A surface that mixes positive and negative charges with small nonpolar patches poses an awkward chemical problem. A binder must displace water from it, compensate the polar groups it covers, and complement each charge without repelling a neighbour. The target here, an integron cassette protein from Stenotrophomonas, presented such a surface.

Target sequence: MTDLEDLIQRAIDPSAVKLEGTLTNPPSFGVYLIEDTDNGSRHYRFGNHPVRMHELEDKFGGCELEYLFLSREEAAAVTSALNKREE

Starting binder, a three-helix protein of 73 residues: SSEEAARKGADEALRFLLNKNGGKVTEENAQAFIDDLYKDADDDLSGEDKAESKKFIKEVAKLLFAKVKALNA

Backbone model:
Amino acid sequence: MTDLEDLIQRAIDPSAVKLEGTLTNPPSFGVYLIEDTDNGSRHYRFGNHPVRMHELEDKFGGCELEYLFLSREEAAAVTSALNKREE
Amino acid sequence: SSEEAARKGADEALRFLLNKNGGKVTEENAQAFIDDLYKDADDDLSGEDKAESKKFIKEVAKLLFAKVKALNA
């Protein structure tokens, strides 16, 4: 999975984007690990951070930010690769 | 709750817009932000996931615009 490892290396530091209720950088995209409290399943989702994180946490119960990217395409690619690995 | 999650989203959206725009936010800035969220849902999601996300975005938008109007009153 060299391609996945290369993609993950492009992740940005979450502290550079979010400081205690303040966003200091351009909009960013998160890759989230979902832990669905209704059925115990685990999978990855992505979206515009941090609004999407709050949406997913409300929907599934468990949502953790795993990676942050400046590019939606990068977040989508990593999410797809992680979900495929978990199959 | 869904209402609490939307409130958190609207609070963070307002803080982002204030930071991006030097301490000012217009309704036009807020609309552009919300439009981007809808576009992301349209591009990235399908079926029920898209519909549920748009419902959530609608609630965030409602709260965000109320906050922007209060700020500029």
């Amino acid at each position: 999975m060299t391609d996945l490892e290369d993609l993950i290396q492009r992740a940005i530091d979450p502290s550079a984007v979010k400081l205690e209720g303040t966003l200091t950088n351009p909009p960013s995209f998160g890759v989230y690990l979902i832990e669905d409290t209704d059925n115990g399943s685990r999978h990855y989702r992505f979206g515009n951070h941090p609004v999407r994180m709050h949406e997913l946490e409300d929907k599934f119960g468990g949502c953790e930010l795993e990676y942050l990217f400046l590019s939606r395409e990068e977040a989508a690619a990593v999410t797809s690769a992680l979900n495929k690995r978990e199959e | 709750s869904s209402e609490e999650a939307a409130r958190k989203g609207a609070d963070e959206a307002l803080r982002f817009l204030l930071n991006k725009n030097g301490g000012k936010v217009t309704e036009e800035n807020a609309q552009a932000f919300i439009d981007d969220l809808y576009k992301d849902a349209d591009d990235d999601l399908s079926g029920e996931d898209k519909a549920e996300s748009k419902k959530f975005i609608k609630e965030v938008a409602k709260l965000l615009f109320a906050k922007v109007k209060a700020l500029n009153a």

All structures and binding outcomes below were computed predictions, with nothing measured at the bench. Each design was built on and compared with the baseline, meaning the best design up to that point. Every change was made in the binder.

## Design 1: positions 12 and 52

Glu12→Trp/Glu52→Asp altered two helices. Glu12, in helix 1, had rested against target Pro50 and hydrogen-bonded to target His54, while Glu52, in helix 3, formed a salt bridge with target Lys59. What the pair produced was tighter predicted binding, and it became the baseline.

Trp12 lay against target Leu19, Pro50 and Val51, a nonpolar patch that plausibly suited its large ring. Asp52 kept the bridge, though binder Asp43 lost one to target Arg72. Neither change was tested alone, so neither could take the credit.

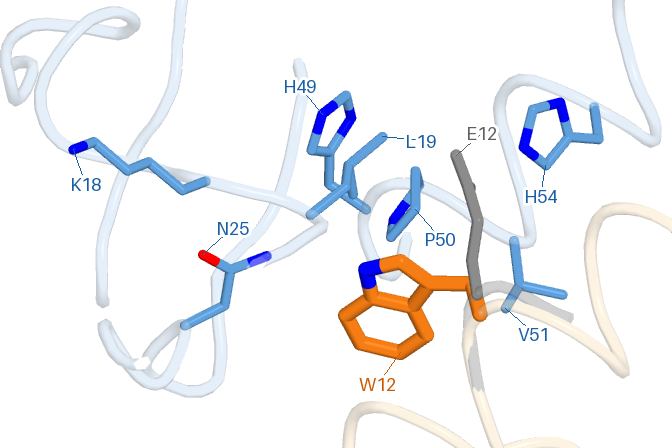
Glu12→Trp near target Leu19, Pro50, Val51 and His54, with the old side chain gray, the new one orange and target residues blue. The close-ups each come from a single predicted structure, whose polar contacts are dashed; a bond that most other predictions lack is treated as absent in the text.

## Design 2: positions 48 and 49

Glu48→Ser/Asp49→Val replaced two helix 3 acids. Glu48 had no lasting partner on the target, whereas Asp49 bridged target Arg45 and Lys59. The changes left the predicted hold far looser than the baseline's. The binder could not be placed reliably, and losing the polar group at 49 was the likelier cause.

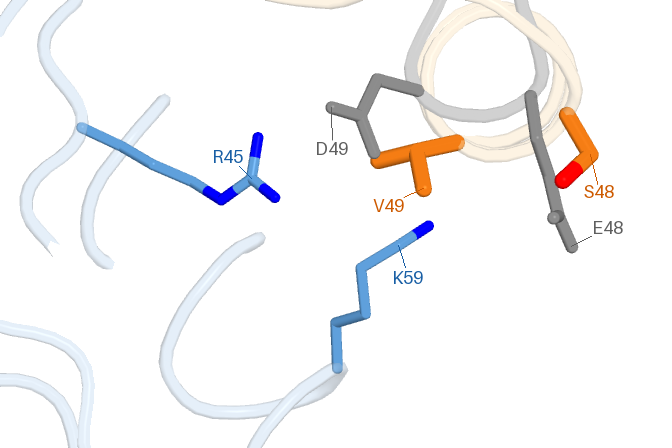
Glu48→Ser/Asp49→Val with target Arg45 and Lys59.

## Design 3: position 49

Asp49→Thr replaced only the aspartate that paired with target Arg45 and Lys59. In summary, the prediction was a large setback. No dependable complex emerged, suggesting that a hydroxyl on a short, branched side chain could not stand in for the carboxylate.

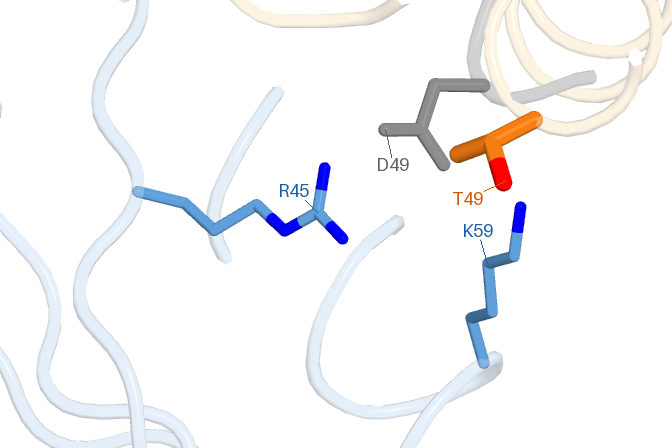
Asp49→Thr with target Arg45 and Lys59.

## Design 4: positions 53 and 56

Ser53→Lys/Phe56→Lys lay in helix 3, where Ser53 had hydrogen-bonded to target Glu55 and Phe56 leaned against the same residue. With both lysines, the modelled association seemed to deteriorate sharply. The binding geometry became uncertain. Perhaps long, flexible cations could not reproduce the fit of a small hydroxyl and a flat ring, even beside an acid.

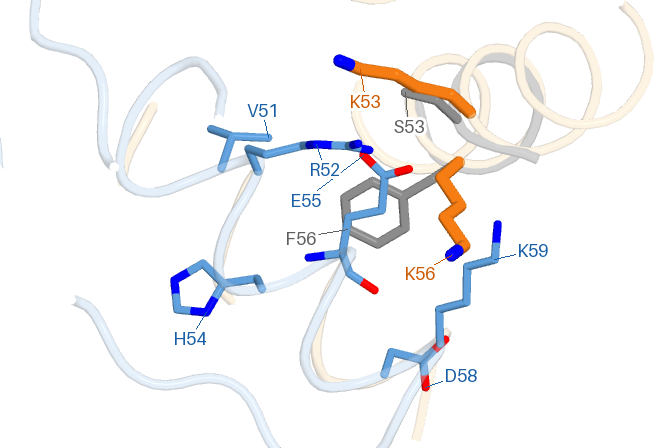
Ser53→Lys/Phe56→Lys laid onto the earlier design's pose, near target His54, Glu55 and Asp58.

## Design 5: position 49

Asp49→Asn put a neutral amide in place of the acid bridging target Arg45 and Lys59. In predicted standing it roughly matched the baseline, which was retained.

Asn49 hydrogen-bonded to target Lys59. Binder Asp44 traded contact with target Phe46 for a bridge to target Arg45, and binder Phe16 met target Leu23. Set beside threonine, this suggested that aspartate-like shape and hydrogen bonding mattered more here than charge.

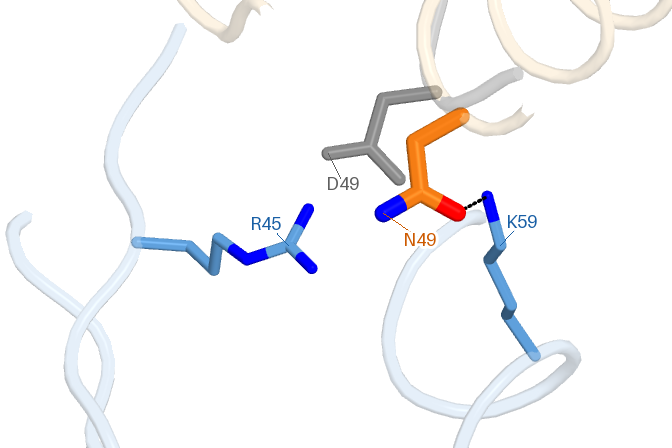
Asp49→Asn with target Arg45 and Lys59.

## Design 6: position 51

Ala51→Glu added an acid at a helix 3 position without consistent target contact. Predicted affinity was essentially unaltered, and the change was set aside. Glu51 found no partner either, which probably explained the indifference, although binder Lys20 now touched target Asn25.

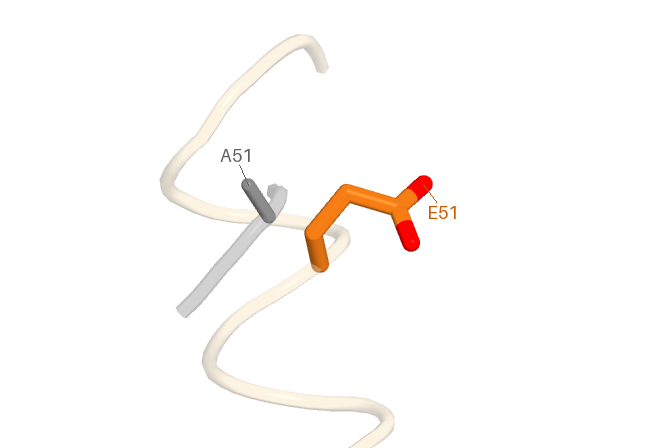
Ala51→Glu, with no target residue close enough to draw.

## Design 7: position 2

Ser2→Asp sat at the start of helix 1, where serine had hydrogen-bonded to target Asp58 through both backbone and side chain. What it produced was far weaker predicted binding. The backbone bond survived, but the hydroxyl's bond was gone and two carboxylates now lay close together, probably repelling each other.

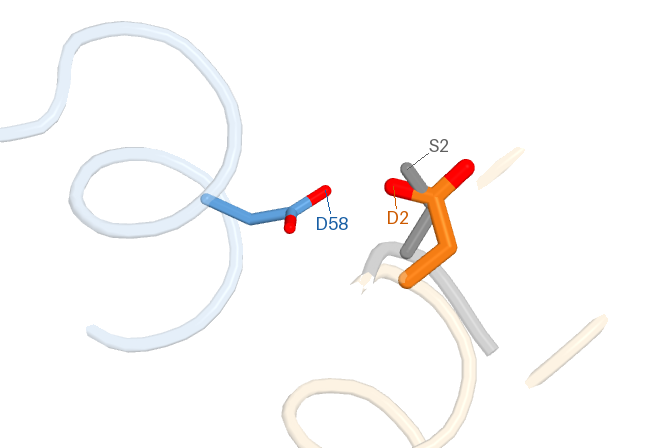
Ser2→Asp beside target Asp58.

## Design 8: positions 1 and 15

Ser1→Tyr/Arg15→Val changed the terminal serine, which had grazed target Asp58, and a helix 1 arginine paired with target Glu20. Together they left the computed hold far looser. No trustworthy arrangement was found. The lost bridge, valine's poor fit in helices or tyrosine's bulk could each have contributed.

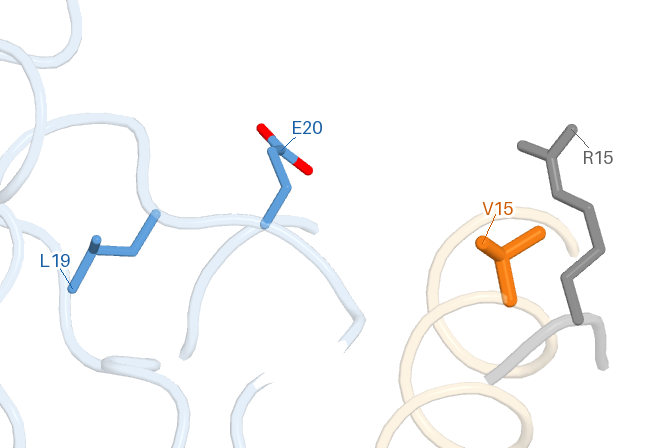
Arg15→Val near target Leu19 and Glu20.

## Design 9: position 18

Leu18→Met changed a helix 1 residue that had no regular contact with the target. The prediction amounted to an improvement, and Met18 joined the baseline. Methionine also stayed off the interface, while binder Asn19 gained contact with target Leu23. An indirect shift in packing was possible, but the contacts did not establish a cause.

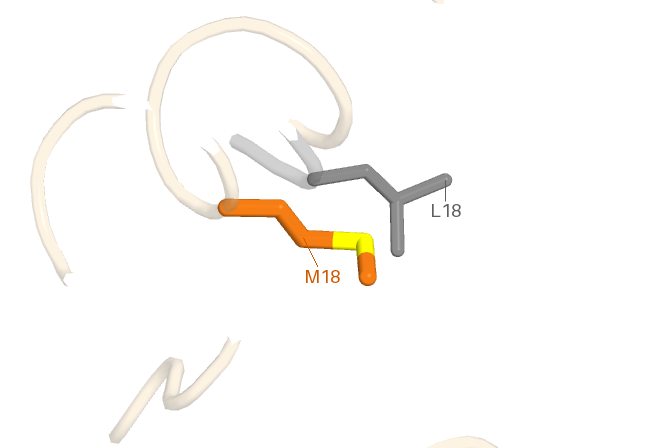
Leu18→Met, with no target residue near enough to show.

## Design 10: position 56

Phe56→Glu replaced the helix 3 ring lying against target Glu55. With it, the predicted association seemed to deteriorate severely. The complex could not be modelled with confidence. Presumably the change both removed a packing surface and brought one acid up against another.

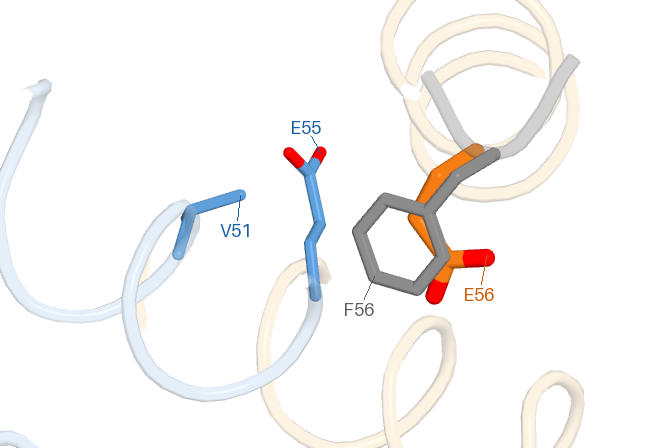
Phe56→Glu near target Val51 and Glu55.

## Design 11: positions 8 and 37

Lys8→Gln/Leu37→Trp involved a helix 1 lysine resting on target His54 and a helix 2 leucine nestled against target Asn48 and Val51. This design was predicted to underperform the baseline by a wide margin. Its placement was unresolved. Tryptophan may have been too large for the leucine's space, but the glutamine could not be excluded as a cause.

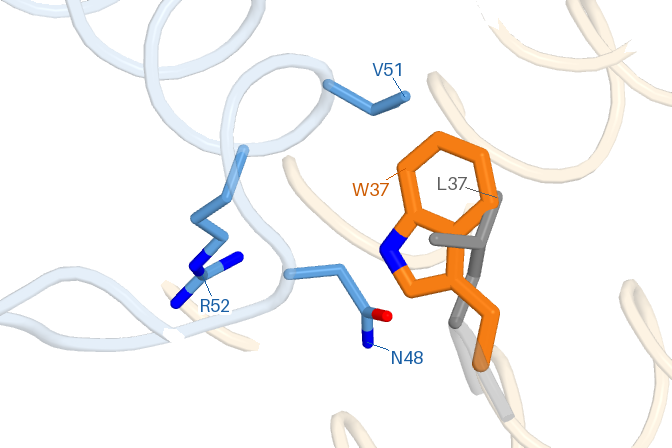
Leu37→Trp laid onto the earlier design's pose, near target Asn48, Val51 and Arg52.

## Design 12: position 52

Asp52→Asn neutralised a helix 3 partner of target Lys59. Predicted affinity was heavily compromised, and no reliable binding mode remained. Since both glutamate and aspartate had formed the bridge, charge appeared to matter at 52. The same swap had been tolerated at 49, so two acids facing one lysine need not have the same requirements.

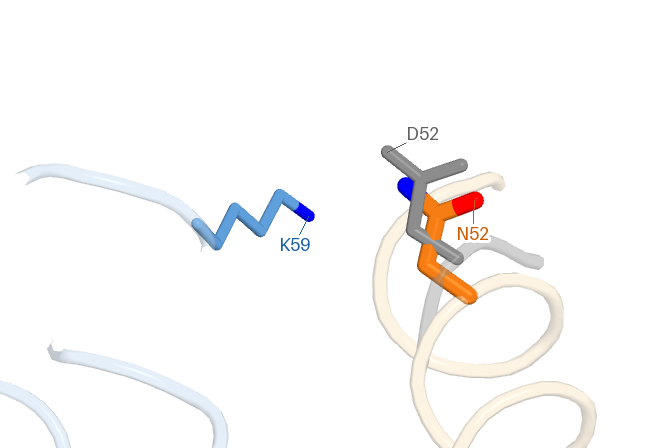
Asp52→Asn beside target Lys59.

## Design 13: position 45

Leu45→Asp lay in the loop between helices 2 and 3. The leucine had touched target Arg52 in the starting design but had no stable contact in the baseline. What the change produced was tighter computed binding, and it was carried forward.

Asp45 formed salt bridges with target Arg45 and Arg52, and binder Asp44 gained a hydrogen bond to the backbone of target Phe46. These attractions apparently outweighed the nearby negative charge of target Glu55.

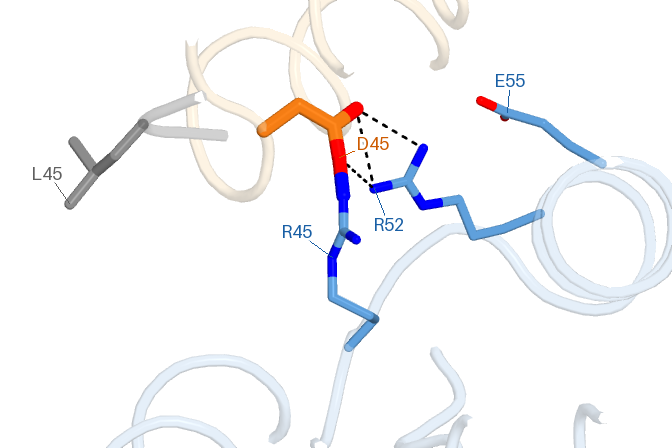
Leu45→Asp with target Arg45, Arg52 and Glu55, the old binder laid onto the new pose.

## Design 14: position 19

Asn19→Phe replaced a helix 1 amide that sat against target Gly21. It left the predicted hold about as it was, and the baseline stood. The ring settled on target Leu23, perhaps exchanging one peripheral contact for another of similar worth.

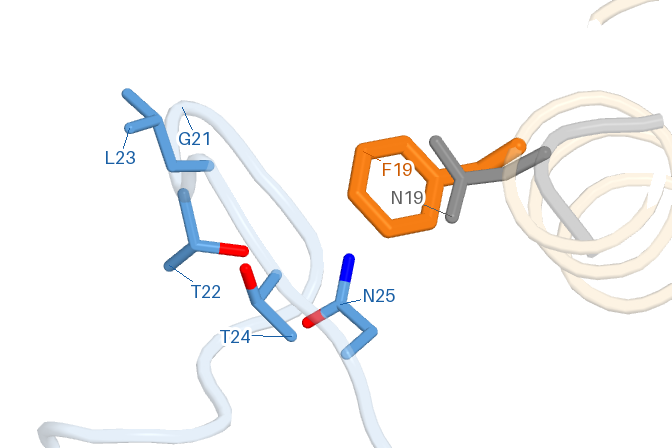
Asn19→Phe beside target residues Gly21 through Asn25.

## Design 15: position 19

Asn19→Val put a small, branched side chain in place of the same neighbour of target Gly21. In sum, the change was predicted to be neutral and was not kept. Val19 only brushed target Leu19, Thr24 and Asn25, while binder Phe16 reached target Leu19. Close packing at this position seemed dispensable.

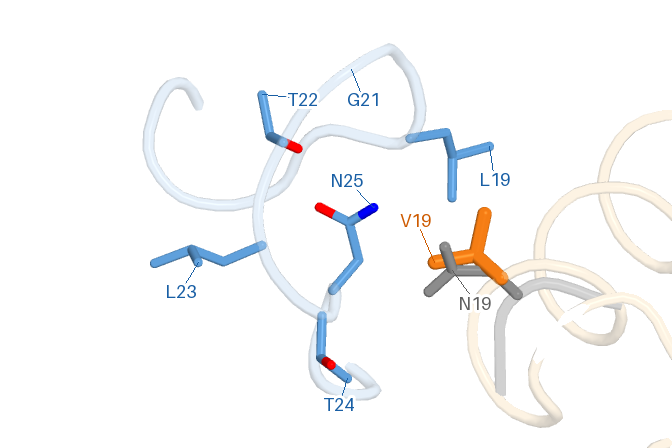
Asn19→Val near target Leu19, Gly21, Thr24 and Asn25.

## Design 16: position 39

Lys39→Gln removed a positive charge in helix 2 that had lain against the likewise positive target Arg72. With glutamine, the modelled association seemed to hold, and the baseline stayed. Gln39 still touched that arginine, and binder Asp43 regained its bridge to it. The contacts did not explain why better-matched charges brought no gain.

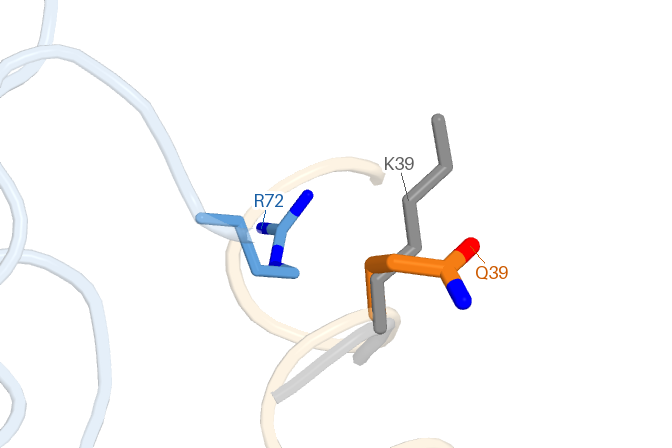
Lys39→Gln beside target Arg72.

## Design 17: position 19

Asn19→His exchanged the amide touching target Gly21 for a polar ring. Its computed standing about matched the baseline, so asparagine remained. His19 contacted target Leu23 and Thr24 and hydrogen-bonded to that leucine's backbone. Such a bond may have done little more than replace one to water.

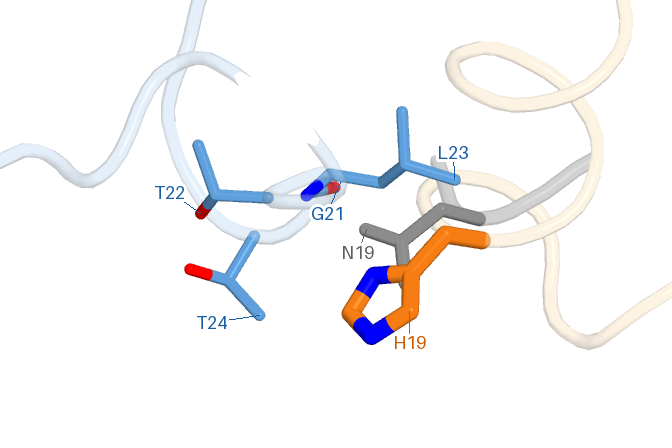
Asn19→His beside target residues Gly21 through Thr24.

## Design 18: position 15

Arg15→Leu replaced the helix 1 salt-bridge partner of target Glu20. Expected affinity was about unaltered, and the change was not adopted. Leu15 leaned on target Leu23, possibly offsetting the lost bridge. Loss of that bridge alone was therefore an unlikely explanation for design 8.

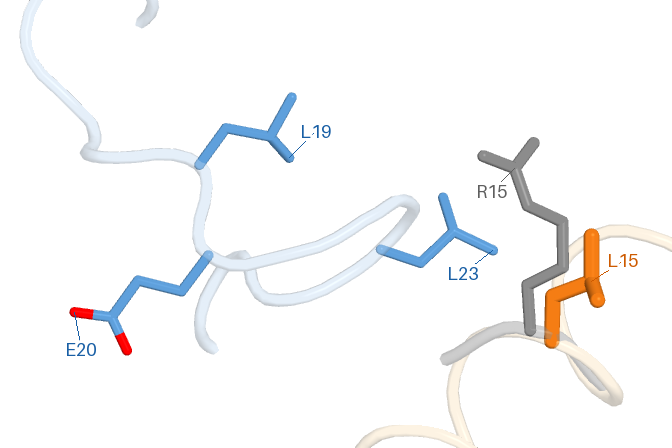
Arg15→Leu near target Leu19, Glu20 and Leu23.

## Design 19: position 5

Ala5→Gly removed a helix 1 methyl group tucked against target His54 and Asp58. What it produced was much the same predicted binding, and alanine stayed. The backbone of Gly5 hydrogen-bonded to target Asp58, which may have balanced the lost packing.

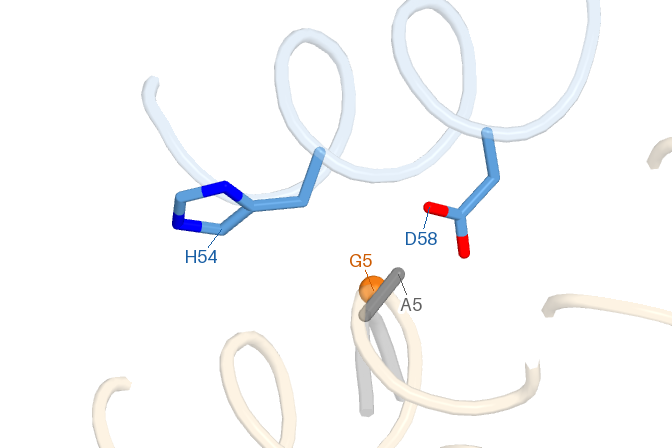
Ala5→Gly near target His54 and Asp58.

## The best design and what the target favored

Design 13 was the best overall, carrying Glu12→Trp/Leu18→Met/Leu45→Asp/Glu52→Asp. Its predicted binding ranked far above that of the start, and its interface was modelled with confidence.

Final sequence: SSEEAARKGADWALRFLMNKNGGKVTEENAQAFIDDLYKDADDDDSGEDKADSKKFIKEVAKLLFAKVKALNA

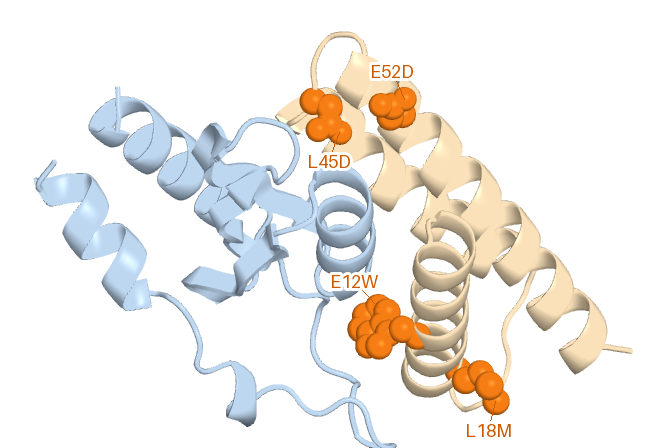
The final complex, with the target pale blue, the binder pale orange and side chains that differ from the start as orange spheres.

The predictions favored acids facing the target's basic Arg45, Arg52 and Lys59. That meant aspartate at binder positions 45 and 52, and aspartate or asparagine at 49. In the final model, binder Asp36 and Asp40 also engaged target Asn48 and Arg72, and binder Asp44 bridged target Arg52, though none of these was varied.

Elsewhere in the binder, they favored serine at 2 beside target Asp58, phenylalanine at 56 against target Glu55, and methionine at 18 away from the interface. Tryptophan at 12, over target Pro50, was supported only by a paired change, as was keeping binder Lys8, Leu37 and Ser53. Binder positions 5, 19, 39 and 51 tolerated what was tried, and 15 accepted leucine.

The predictions argued against acids at binder positions 2 and 56, where the target itself is acidic, against short, branched side chains such as threonine at 49, and against removing the negative charge at 52.